Target: HTH lysR-type domain-containing protein from Alphaproteobacteria

Target sequence: MATLSIRIDLGQDNRVGPGKVQLLEMIAEHGSISAAGRALGMSYRRAWMLVEAMNTGFGQPVVESQIGGKAGGGARLSAFGTDVIAHYRAIERAAEKAAAPFLARLAPQRTEAGALDPAEDPRPPDERGSNAPYAASERST

Starting binder sequence: SRYKELVERVEKLPMSDPAKMGLLYAATKMLGIPPDPEDLEDGEEGPAKMKRAYEKYKNDPEFRAALEELLQ

All structures and outcomes here come from computed predictions, with no affinity measured.

## Design 1: Gly43→Arg

Gly43→Arg leaves predicted binding about where it was, and the starting binder remains the reference. This binder loop position makes no lasting contact with the target as either glycine or arginine. The neighbouring binder Asp42 loses its salt bridge to target Arg45, at no evident net cost.

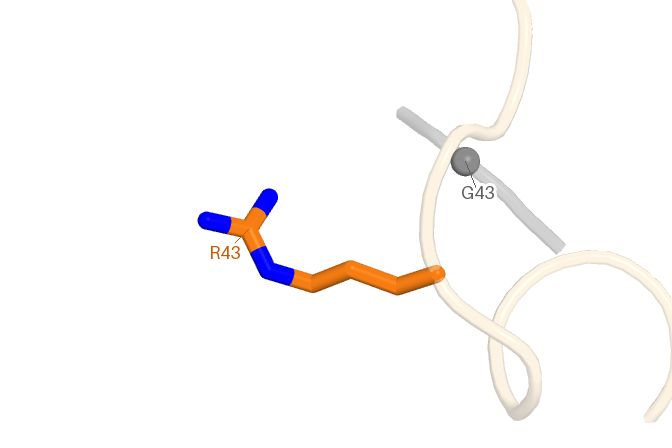
Gly43→Arg, with the old residue in gray and the new in orange; target residues are blue in the close-ups, but none is near enough to appear here. The close-ups each come from a single predicted structure, whose polar contacts are dashed; only those that persist from model to model count as bonds in the text.

## Design 2: Met21→Leu

Met21→Leu is predicted to weaken binding greatly. In the reference, this methionine on the binder's second helix nestles against target Tyr44, Arg45 and Trp48, whereas the leucine variant cannot be placed reliably on the target. Both residues are hydrophobic, so the site probably depends on the reach and flexibility of an unbranched side chain.

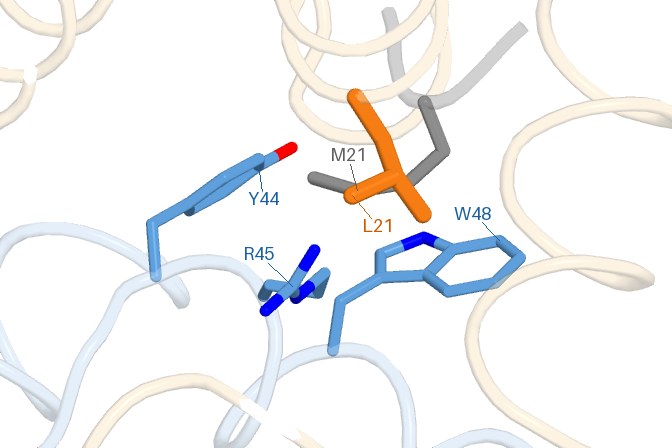
Met21→Leu beside target Tyr44, Arg45 and Trp48.

## Design 3: Glu11→Pro

Glu11→Pro underperforms badly in silico. Glu11, on the binder's first helix, lies against target Ser34 and Tyr44 and forms a salt bridge with target Arg38. With proline, the binding mode becomes uncertain. Proline removes the charge and also tends to distort helices, and either effect could be responsible.

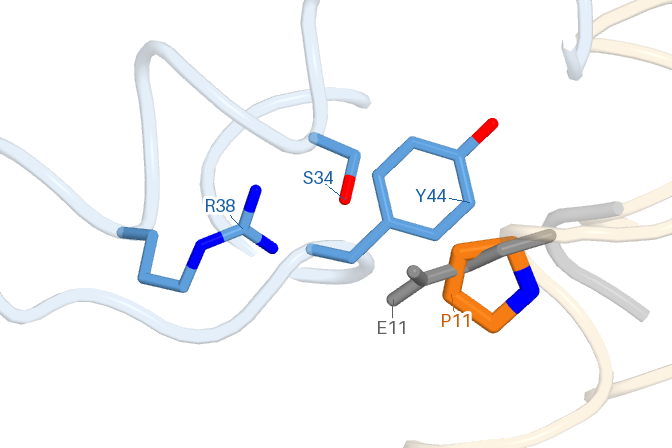
Glu11→Pro with target Ser34, Arg38 and Tyr44.

## Design 4: Asp17→Arg

With Asp17→Arg, predicted binding is far weaker. The aspartate, on the binder's second helix, touches target Ile33 and Tyr44 and hydrogen-bonds to the tyrosine. No dependable complex emerges for the variant. A long, positively charged side chain is probably a poor substitute where a short hydrogen-bond acceptor fits closely.

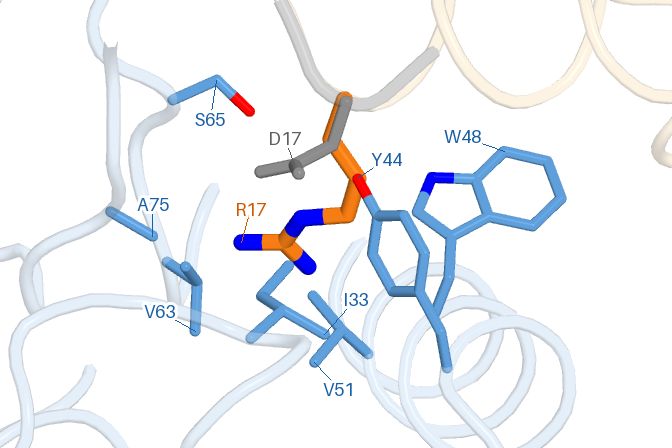
Asp17→Arg overlaid on the reference pose, among target residues including Ile33, Tyr44 and Trp48.

## Design 5: Pro14→Leu

Pro14→Leu falls well below the reference in silico. Pro14 sits in the loop between the binder's first two helices and only grazes target Ile67, Gly68 and Gly72. Such light contacts hardly explain why the variant lacks a well-defined bound position. The rigid proline may instead shape the loop that leads into binder Asp17 and Met21.

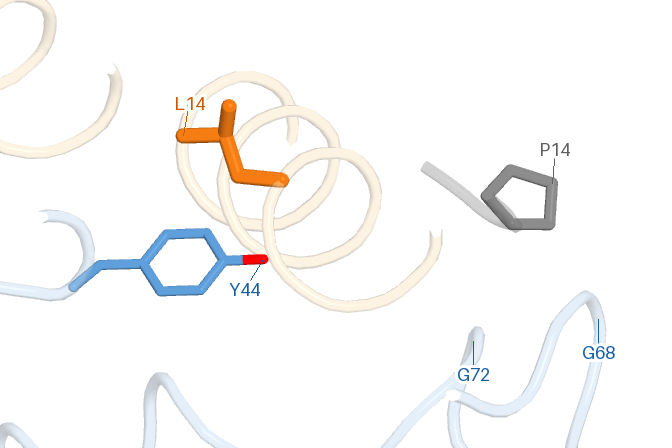
Pro14→Leu superimposed on the reference pose, near target Tyr44, Gly68 and Gly72.

## Design 6: Gly46→Ser

Gly46→Ser is predicted to weaken binding sharply. The glycine, in the binder's fourth helix, brushes target Arg45 and Met49, and with serine the modelled complex is unreliable. Even a small hydroxyl group may be unwelcome beside the methionine and the aliphatic stem of the arginine.

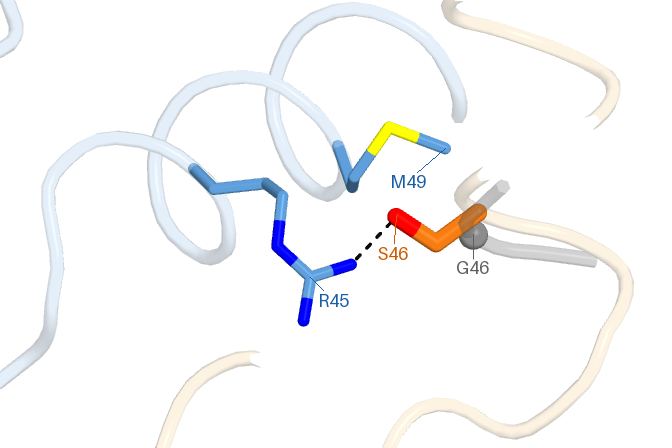
Gly46→Ser next to target Arg45 and Met49.

## Design 7: Glu11→Leu

Glu11→Leu underperforms by a wide margin in silico. Leucine suits a helix and could in principle cover target Tyr44, but it cannot replace the binder glutamate's salt bridge to target Arg38, and the variant finds no convincing placement. Helix distortion alone is therefore unlikely to explain the position's sensitivity, and loss of the carboxylate fits both this result and the proline one.

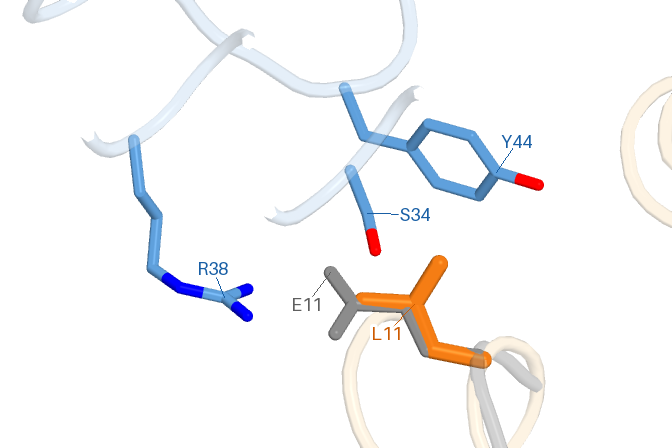
Glu11→Leu laid over the reference pose, with target Ser34, Arg38 and Tyr44.

## Design 8: Asp39→Lys

A large loss of predicted binding follows Asp39→Lys. From the binder's third helix, Asp39 hydrogen-bonds to target Ser43, rests against target Arg45 and shares a backbone hydrogen bond with it. The lysine variant has no trustworthy bound arrangement. It likely disrupts these bonds while bringing positive charge up to an arginine.

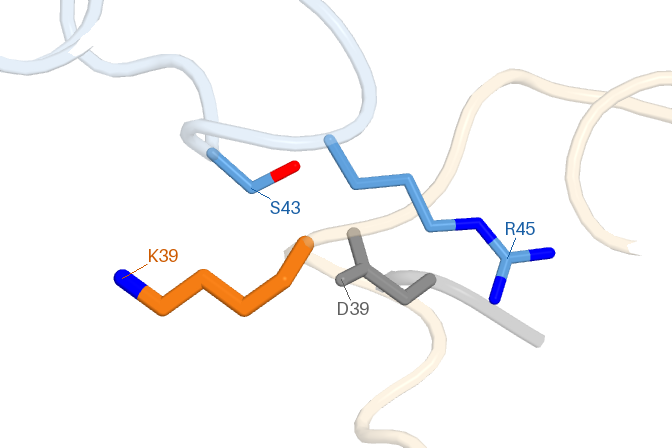
Asp39→Lys overlaid on the reference pose, beside target Ser43 and Arg45.

## Design 9: Tyr3→Leu

Tyr3→Leu is predicted to weaken binding severely. Tyr3, early in the binder's first helix, has no persistent contact with the target, yet replacing it leaves the complex poorly defined. The interface contacts do not account for this, though the aromatic ring may support the binder's own fold.

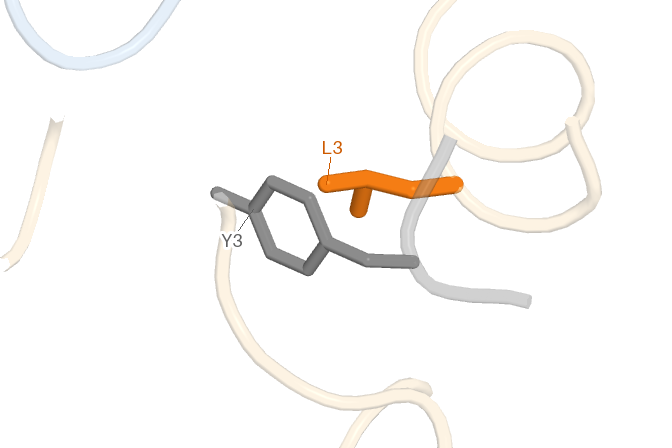
Tyr3→Leu, with no target residue close enough to draw.

## Design 10: Glu11→Arg

In silico, Glu11→Arg does much worse than the reference. It puts a positive charge where the binder's glutamate pairs with target Arg38, and the variant's position on the target is uncertain. Repulsion may contribute, but proline and leucine also fare poorly without it. The simplest inference is that the acidic group itself matters.

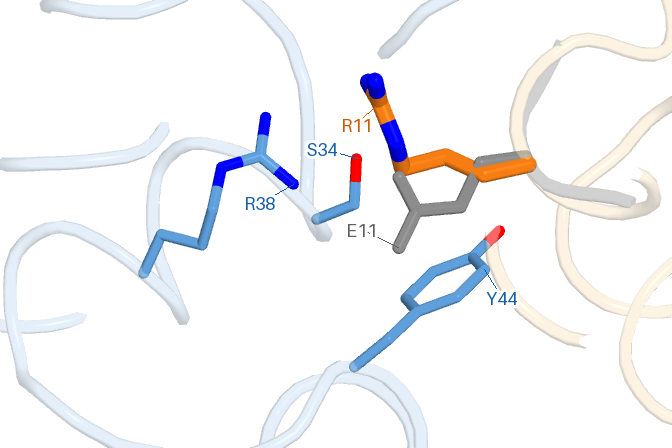
Glu11→Arg superimposed on the reference pose, with target Ser34, Arg38 and Tyr44.

## Design 11: Asp42→Ala

Asp42→Ala is predicted to weaken binding, plainly though not drastically. Asp42, on the binder's third helix, forms a salt bridge with target Arg45, while alanine makes no sustained contact. The lost pairing is a plausible cause. However, Design 1 loses the same bridge with little effect, so the aspartate may also contribute through its general charge or the local structure.

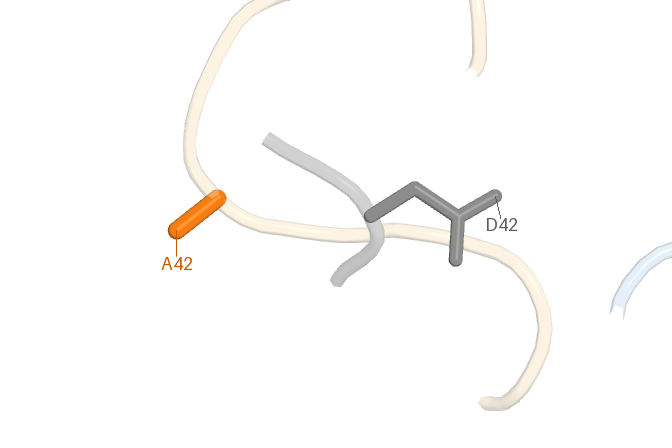
Asp42→Ala, with the earlier binder laid onto the new pose and no target residue near enough to show.

## Design 12: Pro18→Asn

Pro18→Asn is predicted to strengthen binding, and this design becomes the reference. The proline, on the binder's second helix, only skims target Trp48 and Ser65, whereas asparagine makes a hydrogen bond to Trp48. Tryptophan offers a ring NH as well as a hydrophobic face, and a short amide is a suitable partner for it. The added bond probably accounts for the gain.

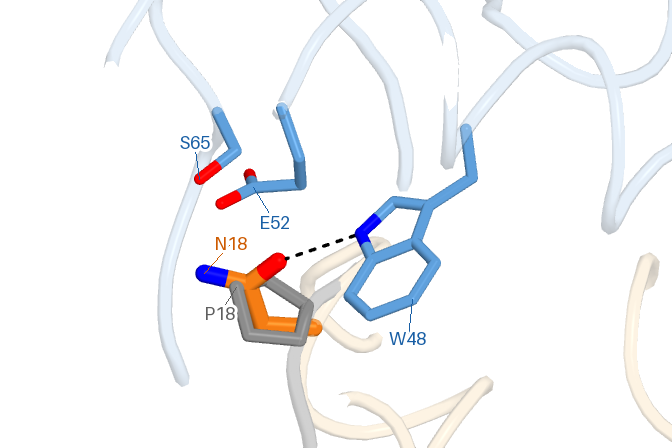
Pro18→Asn with target Trp48, Glu52 and Ser65.

## Design 13: Gly46→Ala

Added to the Asn18 reference, Gly46→Ala performs about equally in silico and is not carried forward. The binder's new methyl group settles against target Met49, firming up the glycine's faint contact, and binder Asp42 gains a salt bridge to target Arg46. These additions bring no clear benefit. The contrast with serine suggests that a small nonpolar group is tolerated, although serine is tested without Asn18.

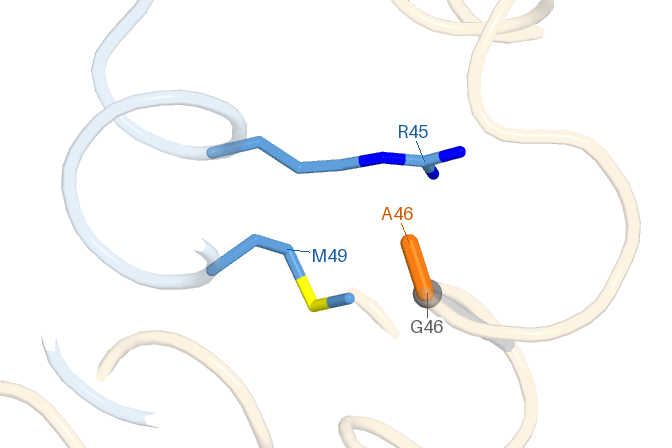
Gly46→Ala beside target Arg45 and Met49.

## Design 14: Met15→Ala

Met15→Ala underperforms heavily in silico. This binder loop residue makes only glancing contact with target Gly73, which does little to explain why the alanine variant cannot be positioned with confidence. As with the adjacent Pro14, the side chain may help organize the loop.

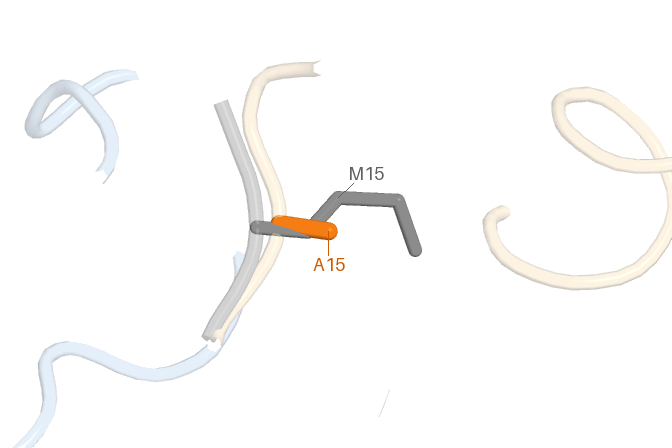
Met15→Ala laid over the reference pose, with no target residue within drawing distance.

## Design 15: Gly46→Asp

Predicted binding drops steeply with Gly46→Asp. The binder's glycine lightly touches target Arg45 and Met49, and although the arginine might seem to invite an acid, no credible complex results. The pattern across serine, alanine and aspartate suggests a tight spot that accepts a methyl group but not a larger, polar one.

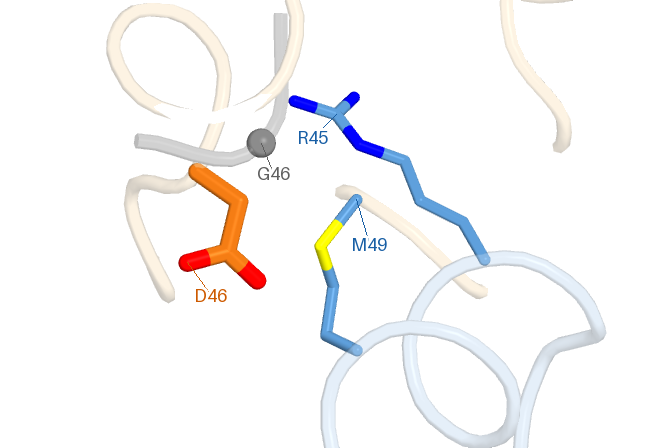
Gly46→Asp near target Arg45 and Met49.

## Design 16: Pro47→Ile

Pro47→Ile is predicted to weaken binding substantially. In the reference, this proline in the binder's fourth helix sits against target Arg45, while isoleucine scarcely reaches it. Binder Asp42 picks up a contact with target Met49, which does not make up the loss. The compact ring may both fit the arginine better and set the local backbone geometry.

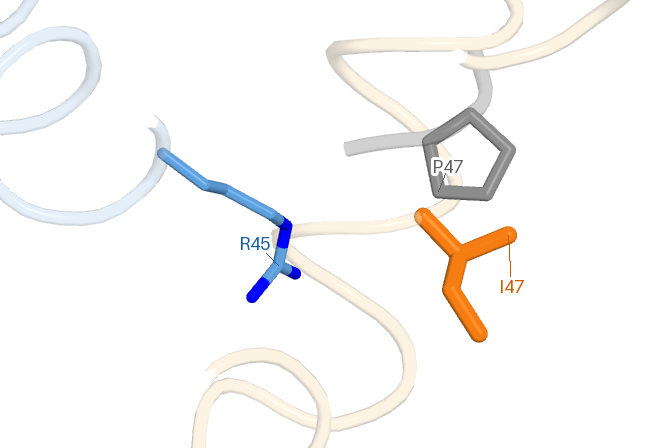
Pro47→Ile with target Arg45.

## Design 17: Arg52→Lys

Arg52→Lys outperforms the reference in silico and replaces it, so Lys52 is carried forward alongside Asn18. At this position in the binder's fourth helix, neither residue holds a steady contact with the target, and the charge is unchanged. The contacts leave the gain unexplained, and any effect is presumably indirect.

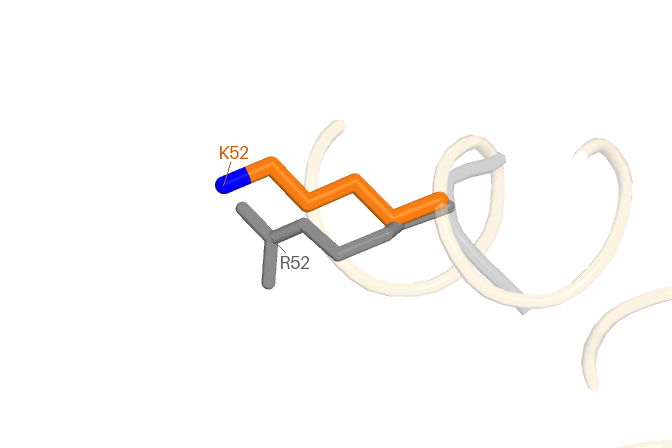
Arg52→Lys, with no target residue close enough to appear.

## Design 18: Glu45→Tyr

Glu45→Tyr is predicted to weaken binding dramatically, so the reference stands. The glutamate, on the binder's fourth helix, leans against target Met49, and the tyrosine variant has no reliable binding mode. An aromatic ring can pair well with methionine, but here it may be too bulky, or the lost negative charge may matter near the target's arginines.

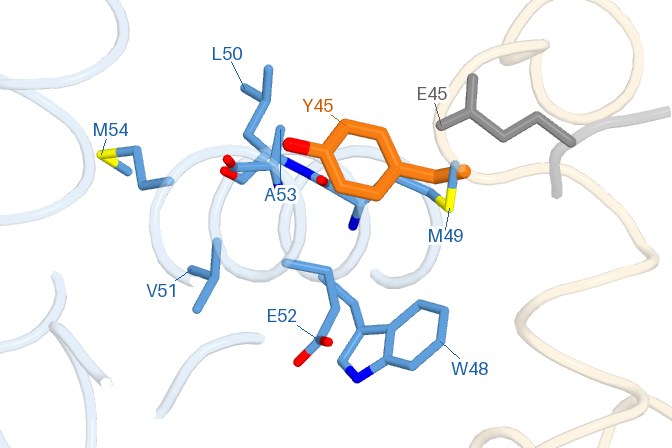
Glu45→Tyr overlaid on the reference pose, beside target residues including Trp48, Met49 and Glu52.

## What the target favors

The best design is Design 17, which carries Pro18→Asn + Arg52→Lys. It far outperforms the starting binder in silico, and its interface is predicted with confidence.

Final binder sequence: SRYKELVERVEKLPMSDNAKMGLLYAATKMLGIPPDPEDLEDGEEGPAKMKKAYEKYKNDPEFRAALEELLQ

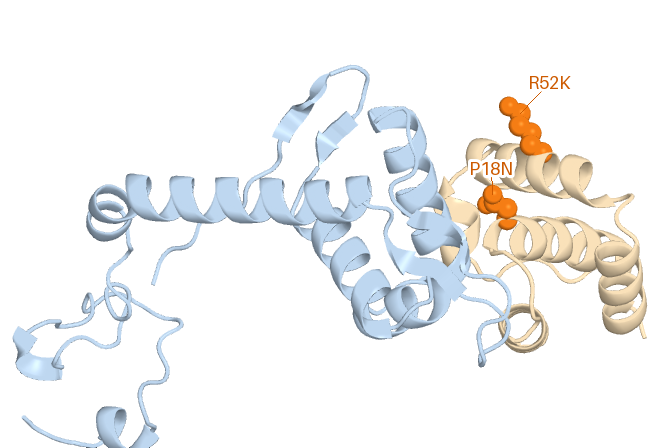
The final complex, with the target in pale blue, the binder in pale orange and the side chains that differ from the start as orange spheres.

The predictions favor a binder that covers target Tyr44, Arg45, Trp48 and Met49 and sets polar partners around them. Binder Met21 spans the first three, and even leucine is a poor replacement. Binder Val7 and Lys20 also lie against Tyr44, with Lys20 hydrogen-bonding to the backbone of target Gly72. Binder Lys49 covers target Trp48 and Met49, and binder Met50 covers target Arg45 and Trp48. Val7, Lys20, Lys49 and Met50 are never mutated, so their roles rest on the modelled structure alone.

The favored polar partners are mostly acids. Binder Glu11 pairs with target Arg38, binder Asp17 bonds to target Tyr44, binder Asp39 engages target Ser43 and Arg45, and binder Asp42 pairs with that same arginine. A short amide at binder position 18 adds a hydrogen bond to target Trp48 and improves predicted binding. Near target Arg45 and Met49, the binder does best in silico with Glu45, glycine or alanine at 46, and Pro47.

The predictions argue against positive charge at binder positions 11, 17 and 39, removal of the acid at 11 or 42, an aromatic ring at 45 and polar groups at 46. They also favor keeping binder Tyr3, Pro14 and Met15, and choosing lysine over arginine at 52, although these residues have little or no contact with the target.